The target was an acyl carrier protein from Cystobacterineae.

Target sequence: MTDGFFSGIARKLGFASEEKPHIIPDEAGLRAWLVQWLAKQIKVEPSQIDTAKRFDEYGLDSRVAVQVSGELEKIIERRLSPALLFEYPTIDELAKALAKDTAEQSDAVEA

Starting antibody Fv, with VH and VL each numbered sequentially: VH: EVQLLESGGGLVQPGGSLRLSCAASGLTRYLERKTWVRQAPGKGLEWVSGINRDGSRTYYADSVKGRFTISRDNSKNTLYLQMNSLRAEDTAVYYCAKEDLSIMSLDYWGQGTLVTVSS VL: DIQMTQSPSSLSASVGDRVTITCRSSQGIINILAWYQQKPEKAPQSLIYAADSLQSGVPSRFSGSGSGTDFTLTISNLQPEDFATYYCQQEGYGLLTFGGGTKVEIK

Modelled complex:
């Protein structure tokens, strides 16, 4: 059960009609998502992904950067530039930066 | 609002050194970069240097690499530019700016501080 | 390094005119292109990001378009406050490059 989901307890207890907020992944969740995504893109097993290797060393181009940023926007529910893959050019760096930005944004925006 | 205020400009001889500061206030976010952009009198804008939020990445234009050092002190919300081995072509108004990395745009700018390098 | 060629370097126009400013990069870019307005003795202000998106508070008479190597800024129905210098700017790998600027003057 992810923290705050209260329904890892299958008792839906609080019930089907309750609206639960979308849970934005933490750093570990974002890293895992990016590993799965990259593995799918280059058609390897996730265990073969080096999270410290740069995206451009995997041969990923600007079309792929646009694609992944669009997928990430859905997950983190805020605008992202494809250029972030160049500013934070590894899975480790990108996941860390996104998680830190989420933490700062949630305190300021959700009030 | 984000507000940026540069200081430290002045007249300096070629070969001299000068340190610019930029005091920042207002909302912050982790996906940001602080930058220096300069403008020589009557000329266009020239990017000089940038630094990410935690200082782990710094960037320099070739024209200043090896002579200028960007740094920041997040406890004081202040950006610095150490300028060494100054040349006449470094004469410019130096602007501090904040880049929003979610859109890759310099969305807030200071008013600038003048650096004059002349004998 | 990417070079940005901006044209024209200056133009004269009247209130109400439609003006177009172009910016060309020496290499293709992924639409990390911004436009700025600068009035005399003032700092630049952001107008457009991501080639075609208006910054908050910018009037709808400003529009941006383009992709790859060719980008344009269009000002419809030019107003007295629009007489200024306009710069494009691209970014790659943390390195920023401005165009040379376009001065828009009153005819």
């Amino acid at each position: 059960m992810t923290d705050g989901f209260f329904s890892g307890i299958a008792r839906k207890l609080g019930f089907a009609s309750e609206e639960k907020p979308h849970i934005i992944p933490d750093e570990a969740g974002l890293r895992a998502w990016l590993v799965q995504w990259l593995a799918k893109q280059i058609k390897v097993e996730p265990s073969q992904i080096d999270t410290a290797k740069r995206f451009d060393e995997y041969g990923l181009d600007s079309r792929v950067a646009v694609q992944v940023s669009g997928e990430l926007e859905k997950i983190i529910e805020r605008r992202l530039s494809p250029a972030l893959l160049f500013e934070y050019p590894t899975i480790d760096e990108l996941a860390k930066a996104l998680a830190k930005d989420t933490a700062e944004q949630s305190d300021a925006v959700e009030a | 609002e984000v507000q940026l205020l540069e200081s430290g400009g002045g007249l300096v001889q070629p070969g001299g050194s000068l340190r610019l500061s930029c005091a920042a206030s207002g909302l912050t976010r982790y996906l940001e970069r602080k930058t220096w952009v300069r403008q020589a009198p009557g000329k266009g804008l020239e990017w000089v240097s940038g630094i990410n939020r935690d200082g782990s990445r710094t960037y320099y234009a070739d024209s200043v690499k090896g002579r200028f050092t960007i740094s920041r002190d997040n406890s004081k919300n202040t950006l610095y530019l150490q300028m060494n081995s100054l040349r006449a072509e470094d004469t410019a108004v130096y602007y501090c700016a904040k880049e929003d990395l979610s859109i890759m745009s310099l969305d807030y700018w200071g008013q600038g501080t003048l650096v004059t390098v002349s004998s | 390094d990417i070079q940005m060629t901006q044209s024209p370097s200056s133009l004269s126009a009247s209130v109400g005119d439609r003006v177009t400013i172009t910016c060309r990069s020496s290499q293709g870019i992924i639409n990390i292109l911004a436009w700025y307005q600068q009035k005399p003795e003032k700092a630049p202000q952001s107008l457009i990001y991501a080639a075609d998106s208006l910054q908050s508070g910018v009037p709808s008479r400003f529009s941006g378009s383009g992709s790859g190597t060719d980008f344009t800024l269009t000002i419809s129905n030019l107003q007295p406050e629009d007489f200024a210098t306009y710069y494009c700017q691209q970014e790659g790998y943390g390195l920023l490059t401005f165009g040379g600027g376009t001065k828009v003057e009153i005819k």

None of these antibodies was made or assayed, and all structures and binding outcomes are computed predictions.

## Variant 1: VH L31Y

The substitution VH L31Y, in CDR-H1, ranked far worse than the starting design. VH Leu31 had nestled against target Leu84, Tyr88, Ala97 and Asp101, with its backbone hydrogen-bonded to that aspartate. With tyrosine, no reliable binding pose emerged. The larger ring probably did not fit this mostly nonpolar site, and the starting design remained the incumbent.

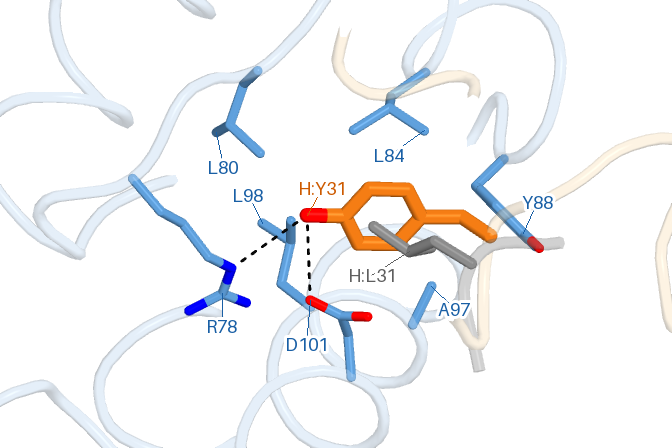
VH L31Y, with the old side chain gray, the new one orange and target residues, including Leu84, Tyr88, Ala97 and Asp101, blue. Only one of the repeated predictions is pictured each time, with dashes for its possible hydrogen bonds; the text goes by what most predictions agree on, which may be fewer bonds.

## Variant 2: VH Y59S and VL I32F

Combining VH Y59S in CDR-H2 with VL I32F in CDR-L1 left predicted binding essentially unchanged. The short serine lost the tyrosine's hydrogen bond to target Glu87, and VH Arg57 lost its salt bridge to target Glu93. Meanwhile, VL Phe32 kept the isoleucine's contact with target Ala83 and also reached Pro82. Gains and losses may have cancelled, and neither substitution was kept.

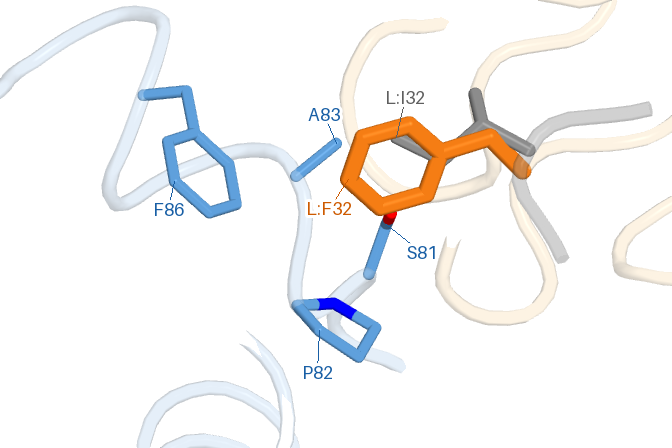
VL I32F beside target Ser81, Pro82, Ala83 and Phe86.

## Variant 3: VH S102G

The modelled interface improved with VH S102G in CDR-H3. Glycine preserved the serine's main-chain hydrogen bond to the backbone of target Ser81, an interaction that needs no side chain. Elsewhere, VH Arg29 settled against target Arg78, Asp101 and Gln105. Glycine's small size and flexibility may have let the antibody sit more snugly. This variant became the incumbent.

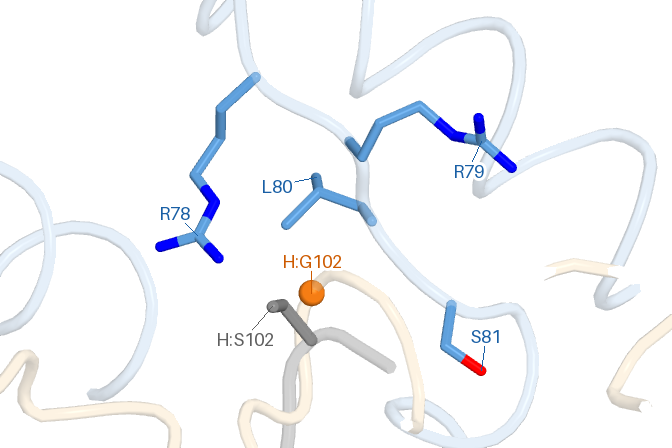
VH S102G alongside target Arg78, Arg79, Leu80 and Ser81.

## Variant 4: VH R29H and VL I30L

VH R29H in CDR-H1, together with VL I30L in CDR-L1, gave a much poorer predicted binder. VH Arg29 had formed a salt bridge with target Asp101 and a hydrogen bond with Gln105, while VL Ile30 had touched target Val66 and Pro82. The variant could not be placed with confidence. Histidine, shorter and mostly neutral, was plausibly a poor stand-in for arginine, although its effect was not isolated.

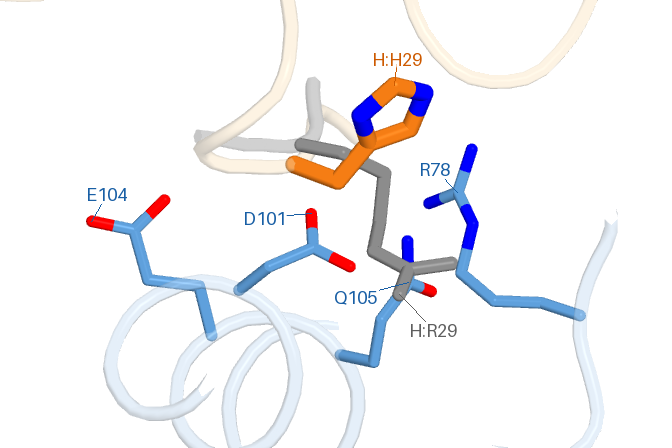
VH R29H near target Arg78, Asp101, Glu104 and Gln105.

## Variant 5: VH L31K and VH R33N

The CDR-H1 substitutions VH L31K and VH R33N were predicted to impair binding severely, and no dependable pose was found. Lysine brought a charge to the position facing target Leu84, Tyr88 and Ala97. Neutral asparagine could not reproduce the salt bridge from VH Arg33 to target Glu87. Either change could have been costly.

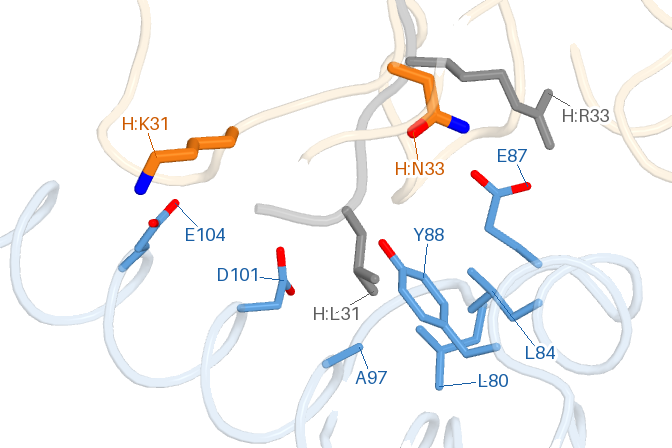
VH L31K and VH R33N overlaid on the earlier design's pose, with target Leu84, Glu87, Tyr88 and Asp101.

## Variant 6: VL E91Y

On its own, VL E91Y in CDR-L3 ranked far worse than the incumbent. The glutamate had made no consistent contact with the target, whereas tyrosine rested on target Ala83 and hydrogen-bonded to Glu87. VH Arg57 stopped lying against that same glutamate, but these changes did not explain so large a decline. Added contacts were no guarantee of a better prediction.

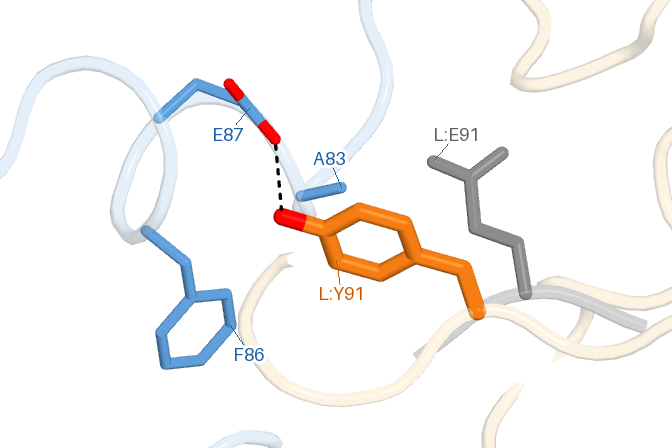
VL E91Y next to target Ala83, Phe86 and Glu87.

## Variant 7: VH R29Y and VH G102T

With VH R29Y and VH G102T, the modelled interface deteriorated sharply. VH Tyr29 lay against target Gln105 and Ala108 but lacked the arginine's salt bridge to Asp101. VH Thr102 kept the backbone bond to target Ser81 and touched Leu80, and VL Ile30 reached target Ser62. However, VH Asp100 lost its salt bridge to target Arg78. The new packing apparently could not repay the lost charge pairs.

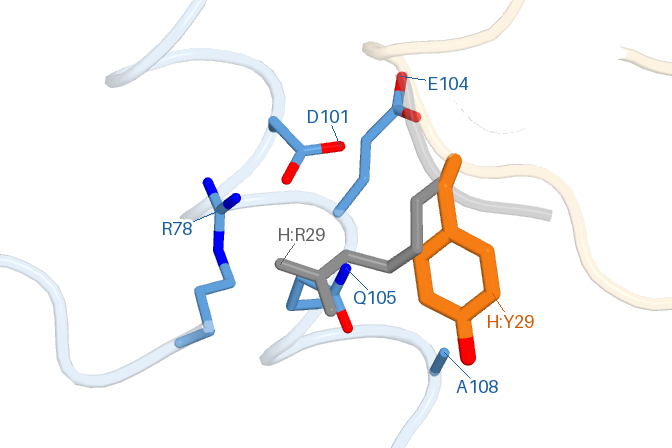
VH R29Y with target Arg78, Asp101, Gln105 and Ala108.

## Variant 8: VH L101M and VL I32E

Pairing VH L101M in CDR-H3 with VL I32E in CDR-L1 produced a better predicted binder. Methionine retained the leucine's packing against target Leu84 and Glu87 and added a main-chain hydrogen bond to Ser81. VL Ile32 had only grazed the target, whereas glutamate formed a salt bridge with target Arg79 and a hydrogen bond with Ser81. The backbone of VH Gly102 also bonded to target Arg79.

An acidic side chain seemed well suited to this basic target loop, though neither substitution could be credited separately. Both passed into the new incumbent.

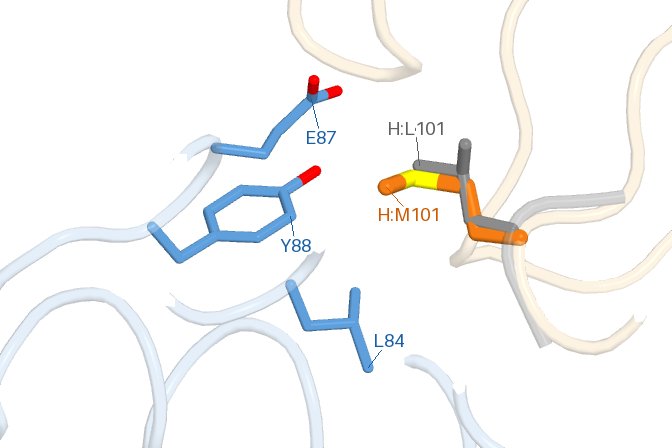
VH L101M beside target Leu84, Glu87 and Tyr88.

## Variant 9: VH M101L and VL E91Y

The variant carrying VH M101L and VL E91Y ranked far worse and yielded no trustworthy pose. In the incumbent, VH Met101 had contacted target Ser81, Leu84 and Glu87, while VL Glu91 had no regular target partner. Suspicion fell on the tyrosine, because leucine had been accommodated in earlier incumbents and VL E91Y alone had already greatly impaired predicted binding.

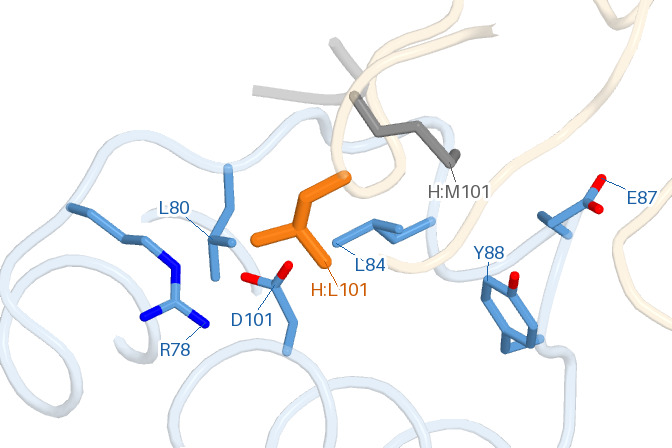
VH M101L among target Leu80, Leu84, Glu87 and Tyr88.

## Variant 10: VH R57I and VH Y59N

In CDR-H2, VH R57I plus VH Y59N was predicted to impair binding. VH Arg57 had hydrogen-bonded to the backbone of target Glu87 and lain against Glu87 and Pro89, whereas isoleucine kept only the packing on Glu87. VH Asn59 lost the tyrosine's hydrogen bond and packing with that glutamate, and VH Asn52 let go of it too. Thinning this polar network was the likely cost.

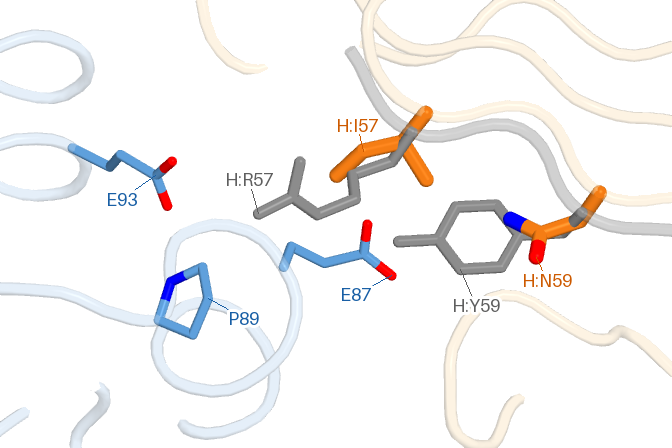
VH R57I and VH Y59N near target Glu87, Pro89 and Glu93.

## Variant 11: VH T58I and VH M101L

VH T58I in CDR-H2, combined with VH M101L, ranked better. Neither threonine nor isoleucine at VH position 58 made lasting contact with the target, and VH Leu101 covered target Leu84 and Glu87 as methionine had. The backbone bond to target Ser81 moved from VH residue 101 to VH Gly102. Target Arg79 gained packing from VL Tyr49 but lost its hydrogen bond with VH Gly102 and its salt bridge with VL Glu32.

These exchanges offered no clear reason for the gain. Both substitutions were carried forward, restoring the original leucine.

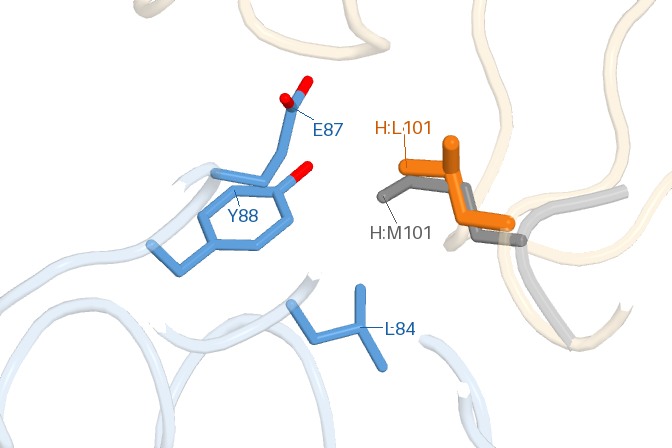
VH M101L next to target Leu84, Glu87 and Tyr88.

## Variant 12: VH R57M and VH L101V

Introducing VH R57M and VH L101V made a poorer predicted binder. Methionine still touched target Glu87, but lacked the arginine's hydrogen bond to its backbone, contact with target Pro89 and salt bridge to Glu93. The shorter valine only brushed target Ser81, Leu84 and Glu87. VH Tyr59 also lost its hydrogen bond to target Glu87, and VL Tyr49 its contact with target Arg79. Lost polar bonds and looser packing may both have contributed.

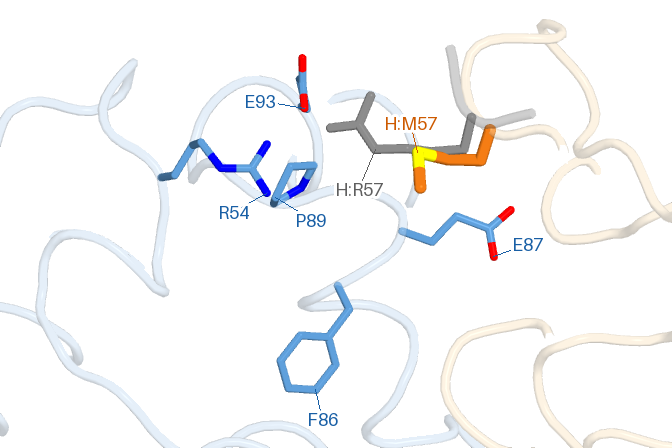
VH R57M with target Arg54, Glu87, Pro89 and Glu93.

## Variant 13: VH N52H and VL Y93L

After VH N52H in CDR-H2 and VL Y93L in CDR-L3, the modelled interface deteriorated greatly. Histidine kept the asparagine's hydrogen bonding and packing with target Glu87 and extended both to Tyr88, while leucine, like tyrosine, rested on target Phe86.

The trouble may have been indirect. Although target Glu87 gained a bond to the backbone of VL Gly94, it lost packing from VH Arg57 and VH Leu101 and now lay near the like charge of VL Glu91.

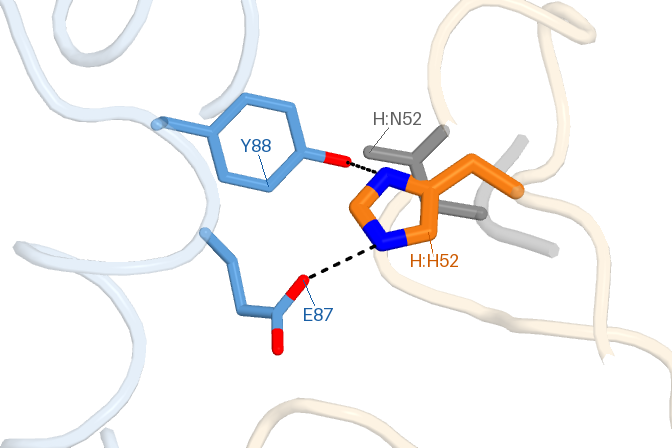
VH N52H beside target Glu87 and Tyr88.

## Variant 14: VH L31E and VL I30N

Together, VH L31E and VL I30N ranked far worse, leaving no credible pose. VL Ile30 had merely skimmed target Ser62, so the VH change was the likelier cause. Glutamate would have put a negative charge in a largely nonpolar site beside target Asp101. This fitted the tyrosine and lysine variants in suggesting that both size and hydrophobicity mattered at VH position 31.

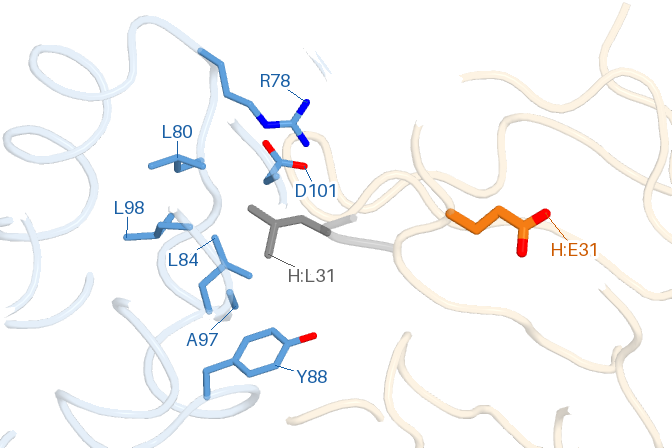
VH L31E overlaid on the earlier design's pose, with target Leu84, Tyr88, Ala97 and Asp101.

## Variant 15: VH L101R and VL Y49S

VH L101R and the framework substitution VL Y49S were jointly predicted to impair binding. Arginine kept contact with target Leu84, made a backbone bond to Ser81 and formed a salt bridge with Glu87. However, VH Arg33 lost its own bridge to target Glu87, and the hydrogen bond from VH Asn52 switched from that glutamate to target Tyr88. The new arginine seemed to displace existing partners. VL Ser49, lacking the aromatic ring, scarcely reached target Arg79.

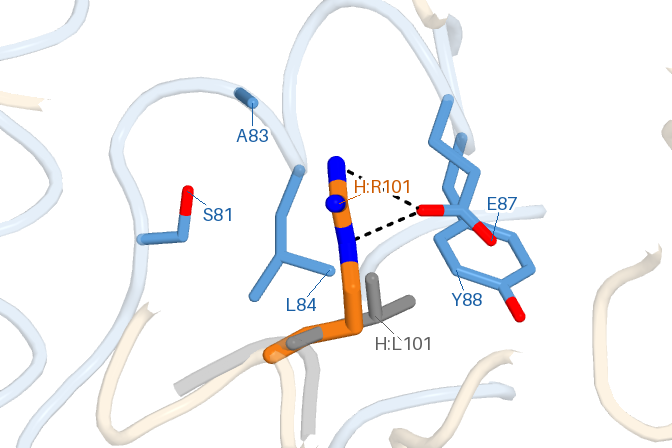
VH L101R among target Ser81, Leu84, Glu87 and Tyr88.

## The final design and the target's preferences

The best design was variant 11, a far better predicted binder than the start, with a confidently modelled interface. It carried VH T58I, VH S102G and VL I32E.

Final sequence: VH: EVQLLESGGGLVQPGGSLRLSCAASGLTRYLERKTWVRQAPGKGLEWVSGINRDGSRIYYADSVKGRFTISRDNSKNTLYLQMNSLRAEDTAVYYCAKEDLGIMSLDYWGQGTLVTVSS VL: DIQMTQSPSSLSASVGDRVTITCRSSQGIINELAWYQQKPEKAPQSLIYAADSLQSGVPSRFSGSGSGTDFTLTISNLQPEDFATYYCQQEGYGLLTFGGGTKVEIK

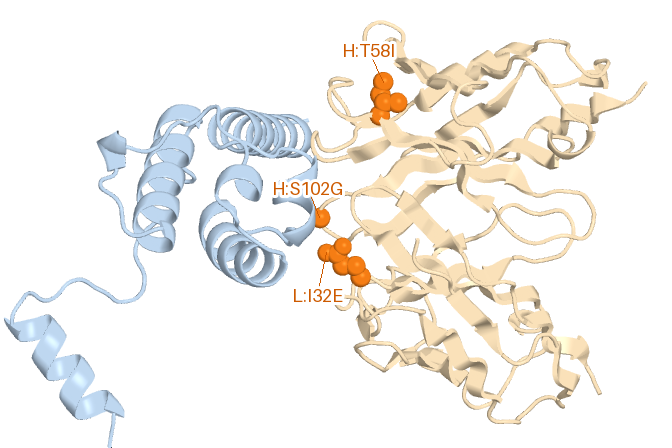
The whole final complex, with the target pale blue, the antibody pale orange and side chains that differ from the start as orange spheres.

The predictions favored medium-sized nonpolar side chains against the target's helices: leucine at VH 31, facing target Leu84, Tyr88 and Ala97, and leucine or methionine at VH 101. Around these, they favored arginines at VH 29, 33, 53 and 57, paired respectively with target Asp101, Glu87, Glu104 and Glu93, although VH Arg53 was never varied. VH Asn52 and VH Tyr59 supplied hydrogen bonds to target Glu87. Aromatic packing came from VH Tyr30 along the helix bearing target Asp101, and from VL Tyr93 on target Phe86.

Along the target loop from Arg78 to Ser81, the models preferred glycine at VH 102, the only gain traced to a single substitution. Acidic residues appeared to suit this loop, with VH Asp100 meeting target Arg78 and VL Glu32 meeting target Ser81, while the ring of VL Tyr49 supported target Arg79.

The predictions disfavored bulky or charged residues at VH 31, replacement of the interface arginines, and tyrosine at VL 91, though much of this evidence came from paired substitutions. They also favored preserving the network around target Glu87, since variants that gave it a new partner while displacing established contacts ranked worse.